# Side chain by side chain: a minibinder for a Fido domain protein

The target is a Fido domain-containing protein from Campylobacterales.

Target sequence: MLEDYLDEIDSISSFLHQNPLPEALEQNLEEDFKLHYTYDSNAIEGNTLTLMETKVVLEGITIGGKSLKEHFEIINHAEAIDYIKEIVRHKEPLSEFQIKSIHHLILKNIDDKNAGAYRKVNVKIAGARHIPPSYIEVQDEMERFIQWYKNESEALHPVIRASRVHIDFVGIHPFVDGNGRTSRLLMNLELLKAHLPAINIKNDKKLEYYVALDEAHRNKDYSKFDNLVASYVLEQLKEKERMVLENEERFRMR

Starting binder sequence: QSKYSGFANPDGELTADQLLDLAEEFAREVKEMEEEGKDEELIQIAKNIYQDLYNRYLEYKAEE

Here is the predicted structure of the unmutated complex.
């Protein structure tokens, strides 16, 4: 139940604020997360590199038999993760400029003519019943989205705010391509701004993720996507809580 | 490009003028960030994006 998830998230988040993990361990966790997130987020969109191949590409090595496009998808996503961390460090509010910047980073050297630019054609979201706005409406829809973010979103629990940022952005679908990766980066940007862990929607769970989005877009029923996001956040927090408690137990026994 | 577009119109590629307009949007944002004293690393990322867009504009014009 969503309320129970949010209460537990708030409790563990407060505990971790008072009992931070050692910096070296946090850094190791961030590096591991970056690898898995880069892999899963691209795999959701059809990238065929395995997790180990993703690691190798991030180390600067080319994988034979995989396209140049797929290599850039990996490299670009990792760069975009670094960019959102910089935004978080400086507490910058969400803007269309940030959204276009993230999208440019995602698609540079892949689709340079569209990277960072809102679409000028109508599109359909694969597998969804939701129809995104006409390309004529995209600018107005994005302006309304930013106004909602500025004027209303702070009243929401941070997990719910991150969920709604993802839902509303991807429902507009303002780019020709790269909307899925951009929306997941924006969701994590909002979680990180709230001192919550970033989350990795697993490629092997993408059907549940797509169904939850379609329910939100078609029926304005956010409950499935809100619960999905909350469950991923809670999982990350519980893992960190476990590490803190195990580390404290060792001190007491010494 | 996308096989999943159910309402395919002619290719949605930016014209050279539209690409230049986008590059100029980024240039104006860089200047505003500098005037506001934003972090140097964020400014540098924005500058790099501007440069990428402008280089693509030059390549597009060279194809004429």
């Amino acid at each position: 139940m969503l309320e129970d998830y949010l209460d537990e998230i708030d409790s563990i988040s407060s505990f971790l604020h008072q009992n931070p993990l050692p910096e070296a361990l946090e850094q190791n966790l961030e590096e591991d997360f970056k690898l898995h997130y880069t892999y899963d987020s691209n795999a959701i969109e059809g990238n065929t590199l395995t997790l180990m191949e993703t690691k190798v590409v991030l180390e600067g090595i080319t994988i034979g038999g995989k396209s140049l496009k797929e290599h850039f998808e990996i490299i670009n996503h990792a760069e975009a993760i670094d960019y959102i961390k910089e935004i978080v460090r400086h507490k910058e509010p969400l803007s269309e400029f940030q959204i276009k910047s993230i999208h440019h980073l995602i698609l540079k050297n892949i689709d340079d003519k569209n990277a960072g630019a809102y679409r000028k054609v109508n599109v359909k979201i694969a597998g969804a019943r939701h129809i995104p706005p006409s390309y004529i409406e995209v600018q107005d829809e994005m302006e309304r989205f930013i106004q909602w973010y500025k004027n209303e979103s702070e009243a929401l629990h941070p997990v719910i705010r991150a969920s709604r940022v993802h839902i509303d952005f991807v429902g507009i679908h303002p780019f020709v391509d790269g909307n899925g990766r951009t929306s997941r980066l924006l969701m994590n940007l909002e979680l990180l701004k709230a001192h919550l862990p970033a989350i990795n929607i697993k490629n092997d769970k993408k059907l549940e993720y797509y169904v939850a989005l379609d329910e939100a877009h078609r029926n304005k029923d956010y409950s499935k996507f809100d619960n999905l996001v909350a469950s991923y956040v809670l999982e990350q927090l519980k893992e960190k809580e476990r590490m803190v408690l195990e580390n404290e137990e060792r001190f007491r026994m010494r | 490009q996308s096989k999943y577009s159910g309402f395919a119109n002619p290719d949605g590629e930016l014209t050279a003028d539209q690409l230049l307009d986008l590059a100029e949007e980024f240039a104006r944002e860089v200047k505003e960030m500098e005037e506001e004293g934003k972090d140097e690393e964020l400014i540098q990322i924005a500058k790099n994006i501007y440069q990428d867009l402008y280089n693509r504009y030059l390549e597009y014009k060279a194809e004429e």

Every structure here, and every gain, loss or tie in binding, is computed rather than measured.

## 1. Glutamate 29 to tryptophan

Relative to the starting design, glutamate 29 to tryptophan is predicted to be neutral for binding. With either side chain at this position in its first helix, the binder has no reliable placement on the target, so there are no contacts to compare. The start remains the running best.

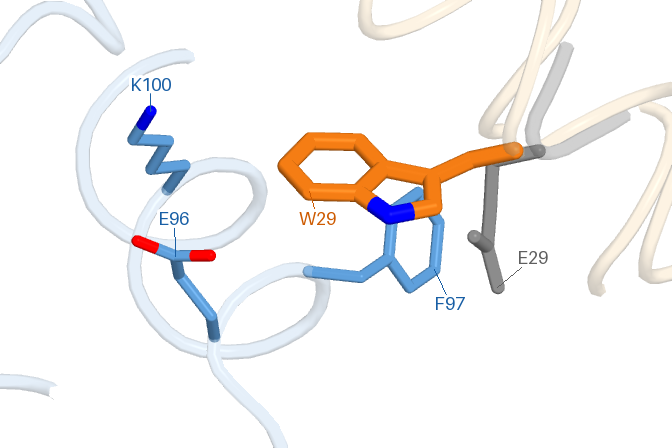
Glutamate 29 to tryptophan near target Glu96, Phe97 and Lys100, with the old side chain gray, the new one orange and target residues blue. Only one of the repeated predictions is pictured each time, with dashes for its possible hydrogen bonds; some don't hold up in repeat predictions, and the text doesn't count them.

## 2. Leucine 53 to isoleucine, tyrosine 60 to alanine

The bottom line on leucine 53 to isoleucine plus tyrosine 60 to alanine: improved predicted binding. The binder now settles into a defined position. In its second helix, Ile53 only grazes target His104 and Ala60 makes no lasting contact, so the contacts explain little and neither edit can claim the credit alone. Both carry forward.

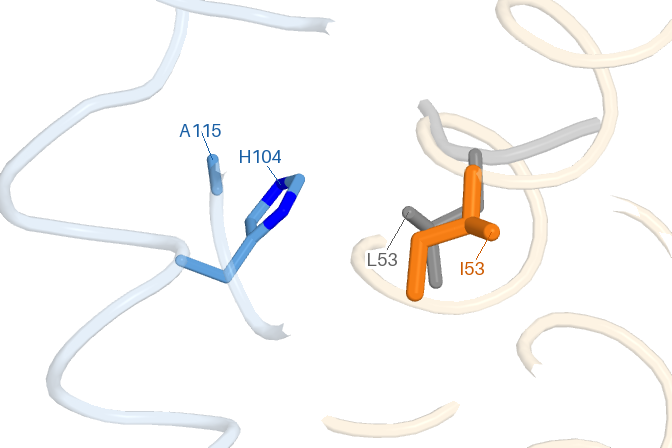
Leucine 53 to isoleucine, with target His104 and Ala115.

## 3. Arginine 56 to alanine

Arginine 56 to alanine versus the running best: a large predicted advantage to the variant. In the binder's second helix, Arg56 hydrogen-bonds to the backbone of target Asp112 and Ala115 and presses against both, along with Lys113. Ala56 touches only Asp112.

The binder shifts. Its Leu14 gains a backbone-to-backbone hydrogen bond with target Lys113, while its Glu13 loses a salt bridge to that lysine and approaches the like-charged target Asp111. The long arginine may have been propping the binder away from a better fit. Ala56 carries forward.

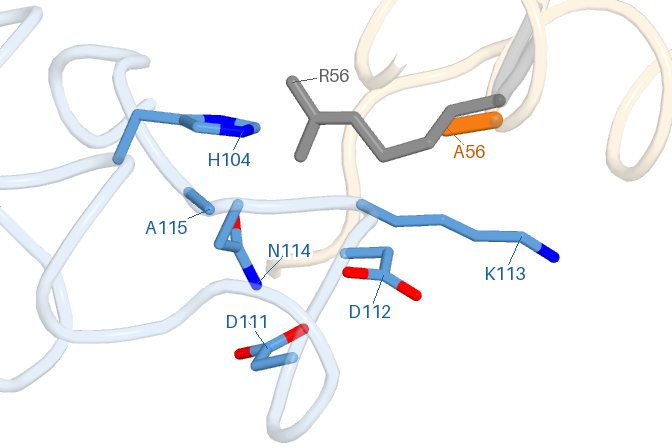
Arginine 56 to alanine, with target His104 and Asp111 through Ala115.

## 4. Glutamate 13 to serine

In the glutamate 13 to serine design, the modelled interaction is preserved. Serine still rests against target Lys113 and removes this loop's negative charge near target Asp111, while binder Ala8 picks up contact with target Lys120. The repulsion apparently costs little. The running best keeps Glu13.

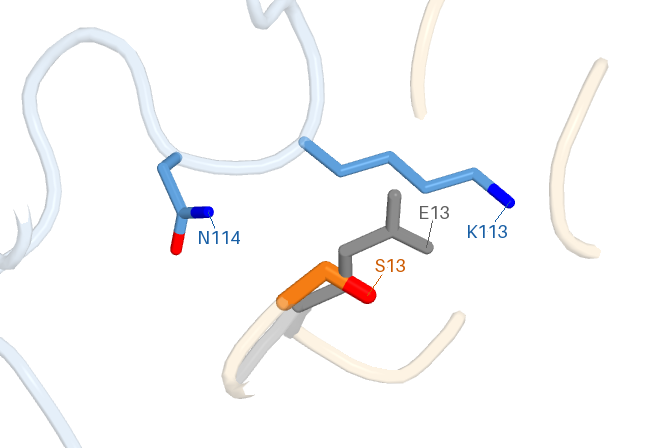
Glutamate 13 to serine, with target Lys113 and Asn114.

## 5. Isoleucine 49 to alanine, isoleucine 53 to phenylalanine

With isoleucine 49 to alanine and isoleucine 53 to phenylalanine applied, binding is expected to fall sharply. Beforehand, the binder's second helix sets Ile49 against target Ser101, His104 and Leu105, while Ile53 brushes target His104 and Ala115. Afterward, the binder cannot be placed reliably. Alanine may leave a gap, or phenylalanine may crowd the surface, but the effects cannot be separated. Neither edit is kept.

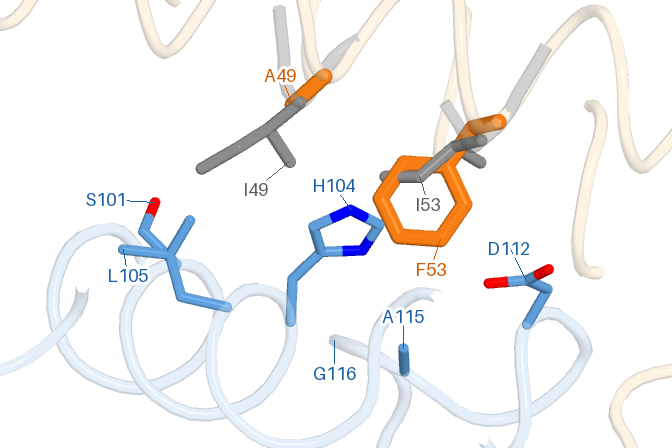
Isoleucine 49 to alanine and isoleucine 53 to phenylalanine, laid onto the earlier design's pose, with target Ser101, His104, Leu105 and Ala115.

## 6. Phenylalanine 7 to glutamate

Phenylalanine 7 to glutamate yields a binder predicted to match the running best. Binder Phe7 sits in a loop with no consistent hold on the target. Glutamate brings a negative charge near target Asp177, a mismatch that a mobile loop can perhaps accommodate. Phe7 stays.

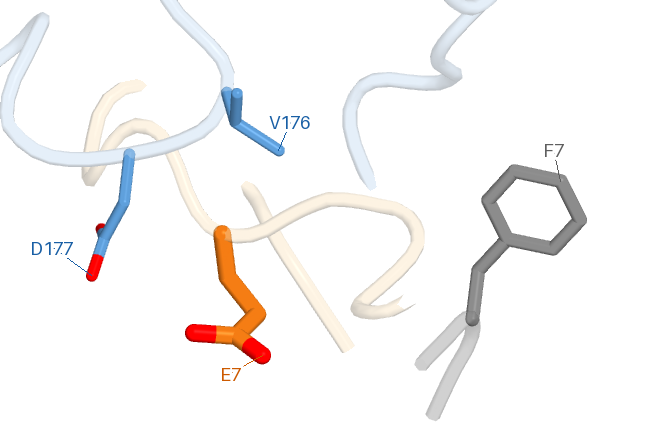
Phenylalanine 7 to glutamate, with the old binder laid onto the new pose beside target Val176 and Asp177.

## 7. Leucine 14 to phenylalanine, leucine 22 to arginine

Relative to the running best, leucine 14 to phenylalanine with leucine 22 to arginine is predicted to be highly detrimental. Both binder leucines, one in a loop and one in the first helix, lie against target Ala117, and the variant loses its defined placement. A bulky ring or a charge could each disrupt this small nonpolar patch, so the blame is unresolved. Both leucines stay.

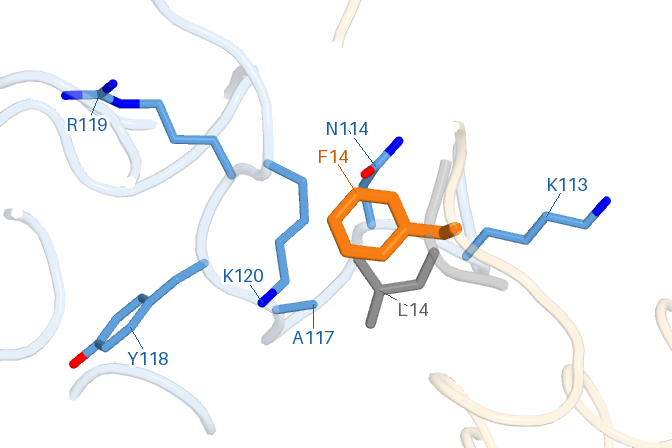
Leucine 14 to phenylalanine, with target Lys113, Asn114 and Ala117 through Lys120.

## 8. Leucine 14 to histidine

The bottom line on leucine 14 to histidine: much poorer predicted binding. Binder Leu14 pairs its backbone with that of target Lys113 and leans on Ala117. Histidine hydrogen-bonds to target Asn114 and the backbone of Lys113 and Tyr118, and touches Asn114, Ala117 and Lys120. Binder Glu13 even regains its salt bridge and moves clear of target Asp111.

These contacts do not explain the loss. Possibly the new bonds fail to repay the cost of stripping water from a polar ring. Leu14 stays.

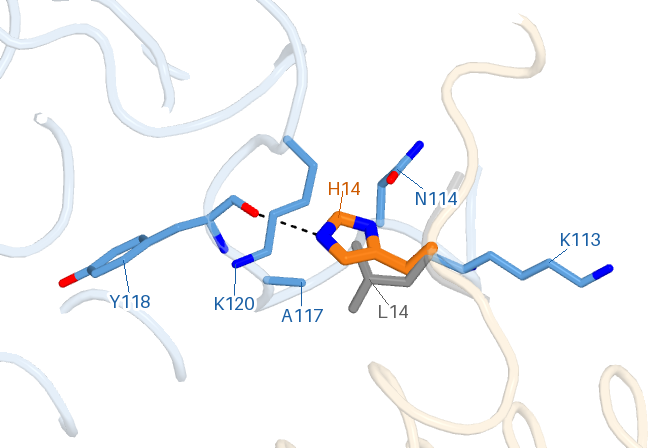
Leucine 14 to histidine, with target Lys113, Asn114, Ala117, Tyr118 and Lys120.

## 9. Glutamate 29 to lysine

Glutamate 29 to lysine versus the running best: a tie in computed binding. Both side chains reach from the first helix to target Phe97. Since reversing the charge changes little, the contact probably uses the nonpolar stem they share. Glu29 stays.

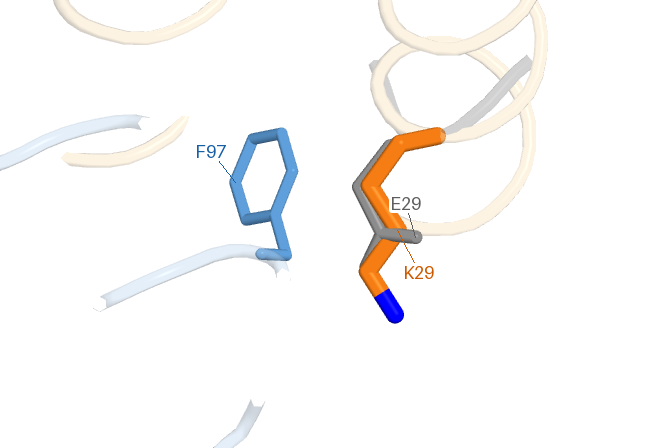
Glutamate 29 to lysine, with target Phe97.

## 10. Tyrosine 4 to tryptophan

In the tyrosine 4 to tryptophan design, the modelled interaction is greatly weakened. Tyr4, in the binder's opening loop, rests on target Val123, whereas tryptophan finds no stable partner. The larger ring may be hard to accommodate, though the contacts do not establish a cause. Tyr4 stays.

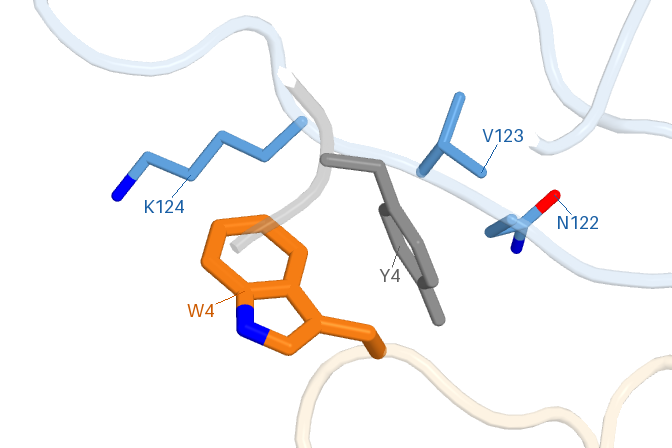
Tyrosine 4 to tryptophan, with the old binder laid onto the new pose beside target Asn122, Val123 and Lys124.

## 11. Glutamate 63 to arginine

With glutamate 63 to arginine applied, binding is expected to be reduced. Near the end of the binder's second helix, Glu63 forms a salt bridge with target Lys113. Arginine turns that attraction into repulsion, the likely cause. The binder shifts and its Tyr4 meets target Ile125 and Tyr210, without making up the difference. Glu63 stays.

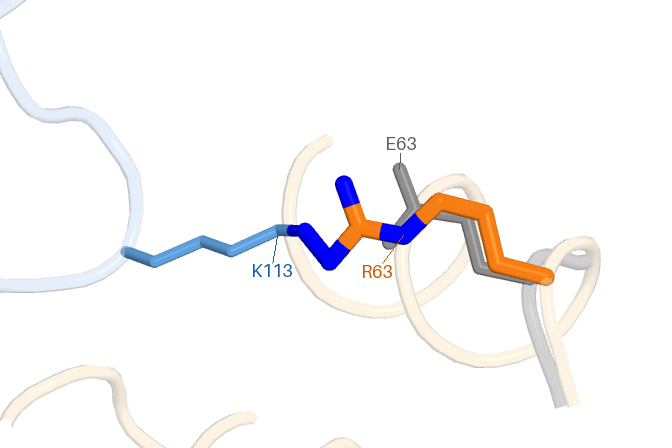
Glutamate 63 to arginine, with target Lys113.

## 12. Isoleucine 49 to glutamine

Isoleucine 49 to glutamine yields a binder predicted to be looser. Glutamine hydrogen-bonds to target Ser101 and still touches His104, but gives up Leu105. Although binder Ile53 settles against target His104, binder Met33 loses contact with target Phe97, binder Leu42 leaves target Glu86, and binder Asp52 loses its hydrogen bond to target His104. A branched nonpolar side chain seems to seat this helix better. Ile49 stays.

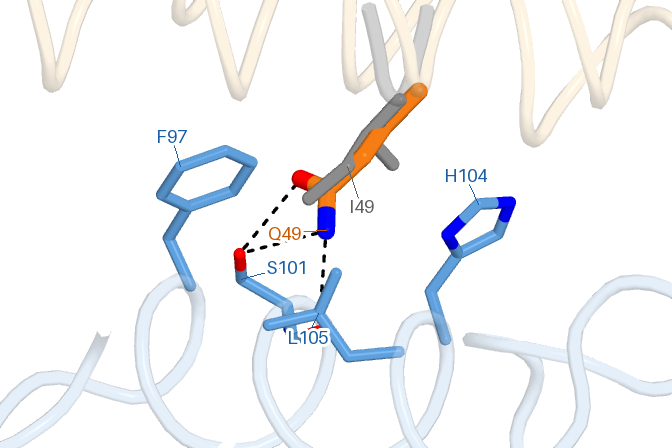
Isoleucine 49 to glutamine, with target Phe97, Ser101, His104 and Leu105.

## 13. Serine 2 to asparagine, asparagine 9 to isoleucine

Relative to the running best, serine 2 to asparagine with asparagine 9 to isoleucine is predicted to harm binding severely. Neither original loop residue holds the target consistently. The binder shifts, with its Asn2 skimming target Ile125 and Ala126 and its Ile9 unengaged. The contacts leave the drop unexplained, and neither edit is kept.

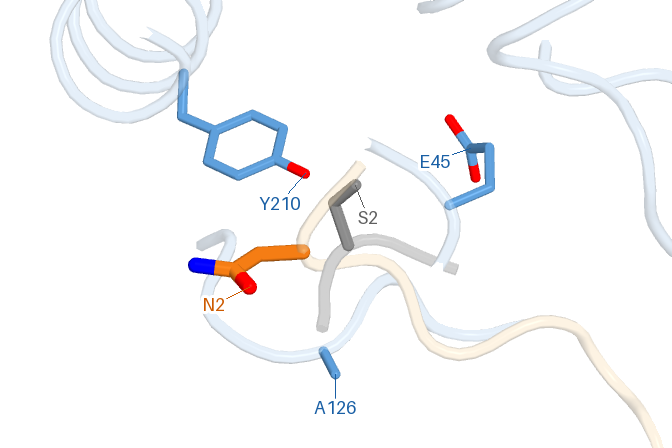
Serine 2 to asparagine, with target Glu45, Ala126 and Tyr210.

## 14. Tyrosine 4 to lysine

The bottom line on tyrosine 4 to lysine: predicted binding is essentially unaffected. Like tryptophan, lysine gives up the contact with target Val123, so that loss alone cannot explain design 10. A flexible side chain may simply be easier for this loop to accommodate. Tyr4 stays.

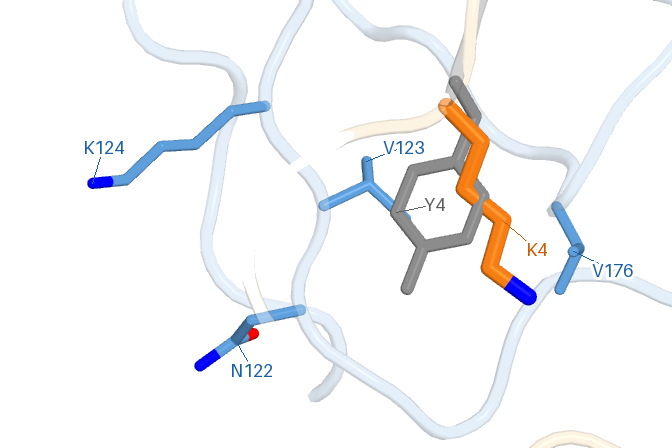
Tyrosine 4 to lysine, with target Asn122, Val123, Lys124 and Val176.

## 15. Glutamate 41 to lysine

Glutamate 41 to lysine versus the running best: predicted advantage to the variant. In the binder's second helix, Glu41 lies against target Glu86, putting two negative charges together. Lysine keeps the contact and forms a salt bridge, which plausibly accounts for the gain. Lys41 carries forward.

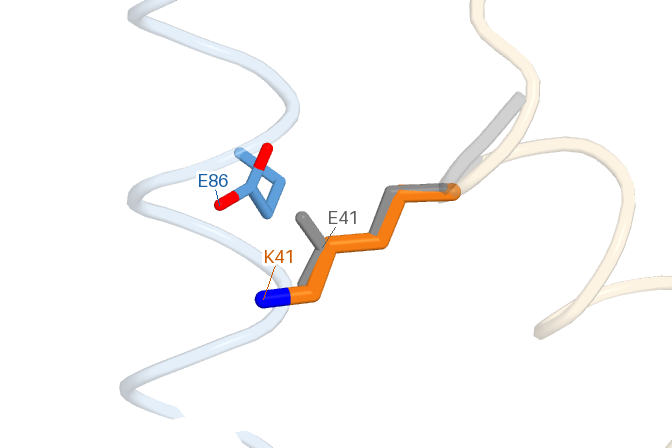
Glutamate 41 to lysine, with target Glu86.

## What this target wants

The best design overall is design 15, predicted to bind far better than the start. It combines leucine 53 to isoleucine, tyrosine 60 to alanine, arginine 56 to alanine and glutamate 41 to lysine.

Final sequence: QSKYSGFANPDGELTADQLLDLAEEFAREVKEMEEEGKDEKLIQIAKNIYQDIYNAYLEAKAEE

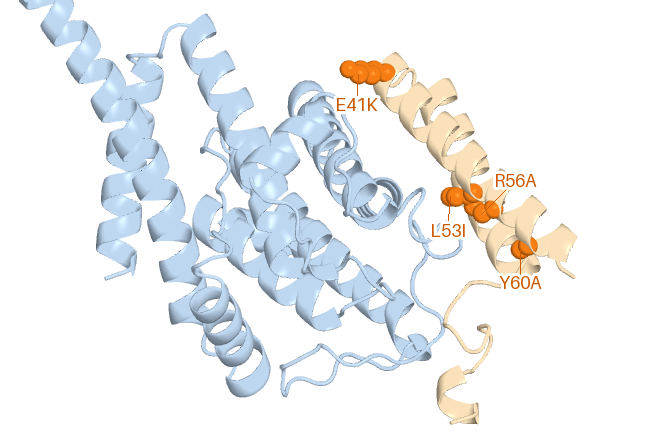
The whole final complex, with the target pale blue, the binder pale orange and side chains that differ from the start as orange spheres.

The predictions favor aliphatic side chains at two binder anchors: Ile49 against target Ser101, His104 and Leu105, and Leu14 against target Ala117. Binder Leu22 shares the latter patch, though it is never edited alone. Binder Phe26, Met33 and Ala46 cover target Phe97, while binder Glu25 and Lys38 form salt bridges with target Lys100 and Glu92, respectively; no edit tests these five.

The predictions also favor a small residue at binder position 56 beside target Asp112, a positive charge at 41 facing target Glu86, and a negative charge at 63 facing target Lys113. Binder Ile53 and Ala60 are supported only as a pair, and positions 7, 13 and 29 tolerate the substitutions tried.

They argue against tryptophan at binder position 4, arginine at 56 or 63, and polar replacements at 14 or 49, even when those add hydrogen bonds.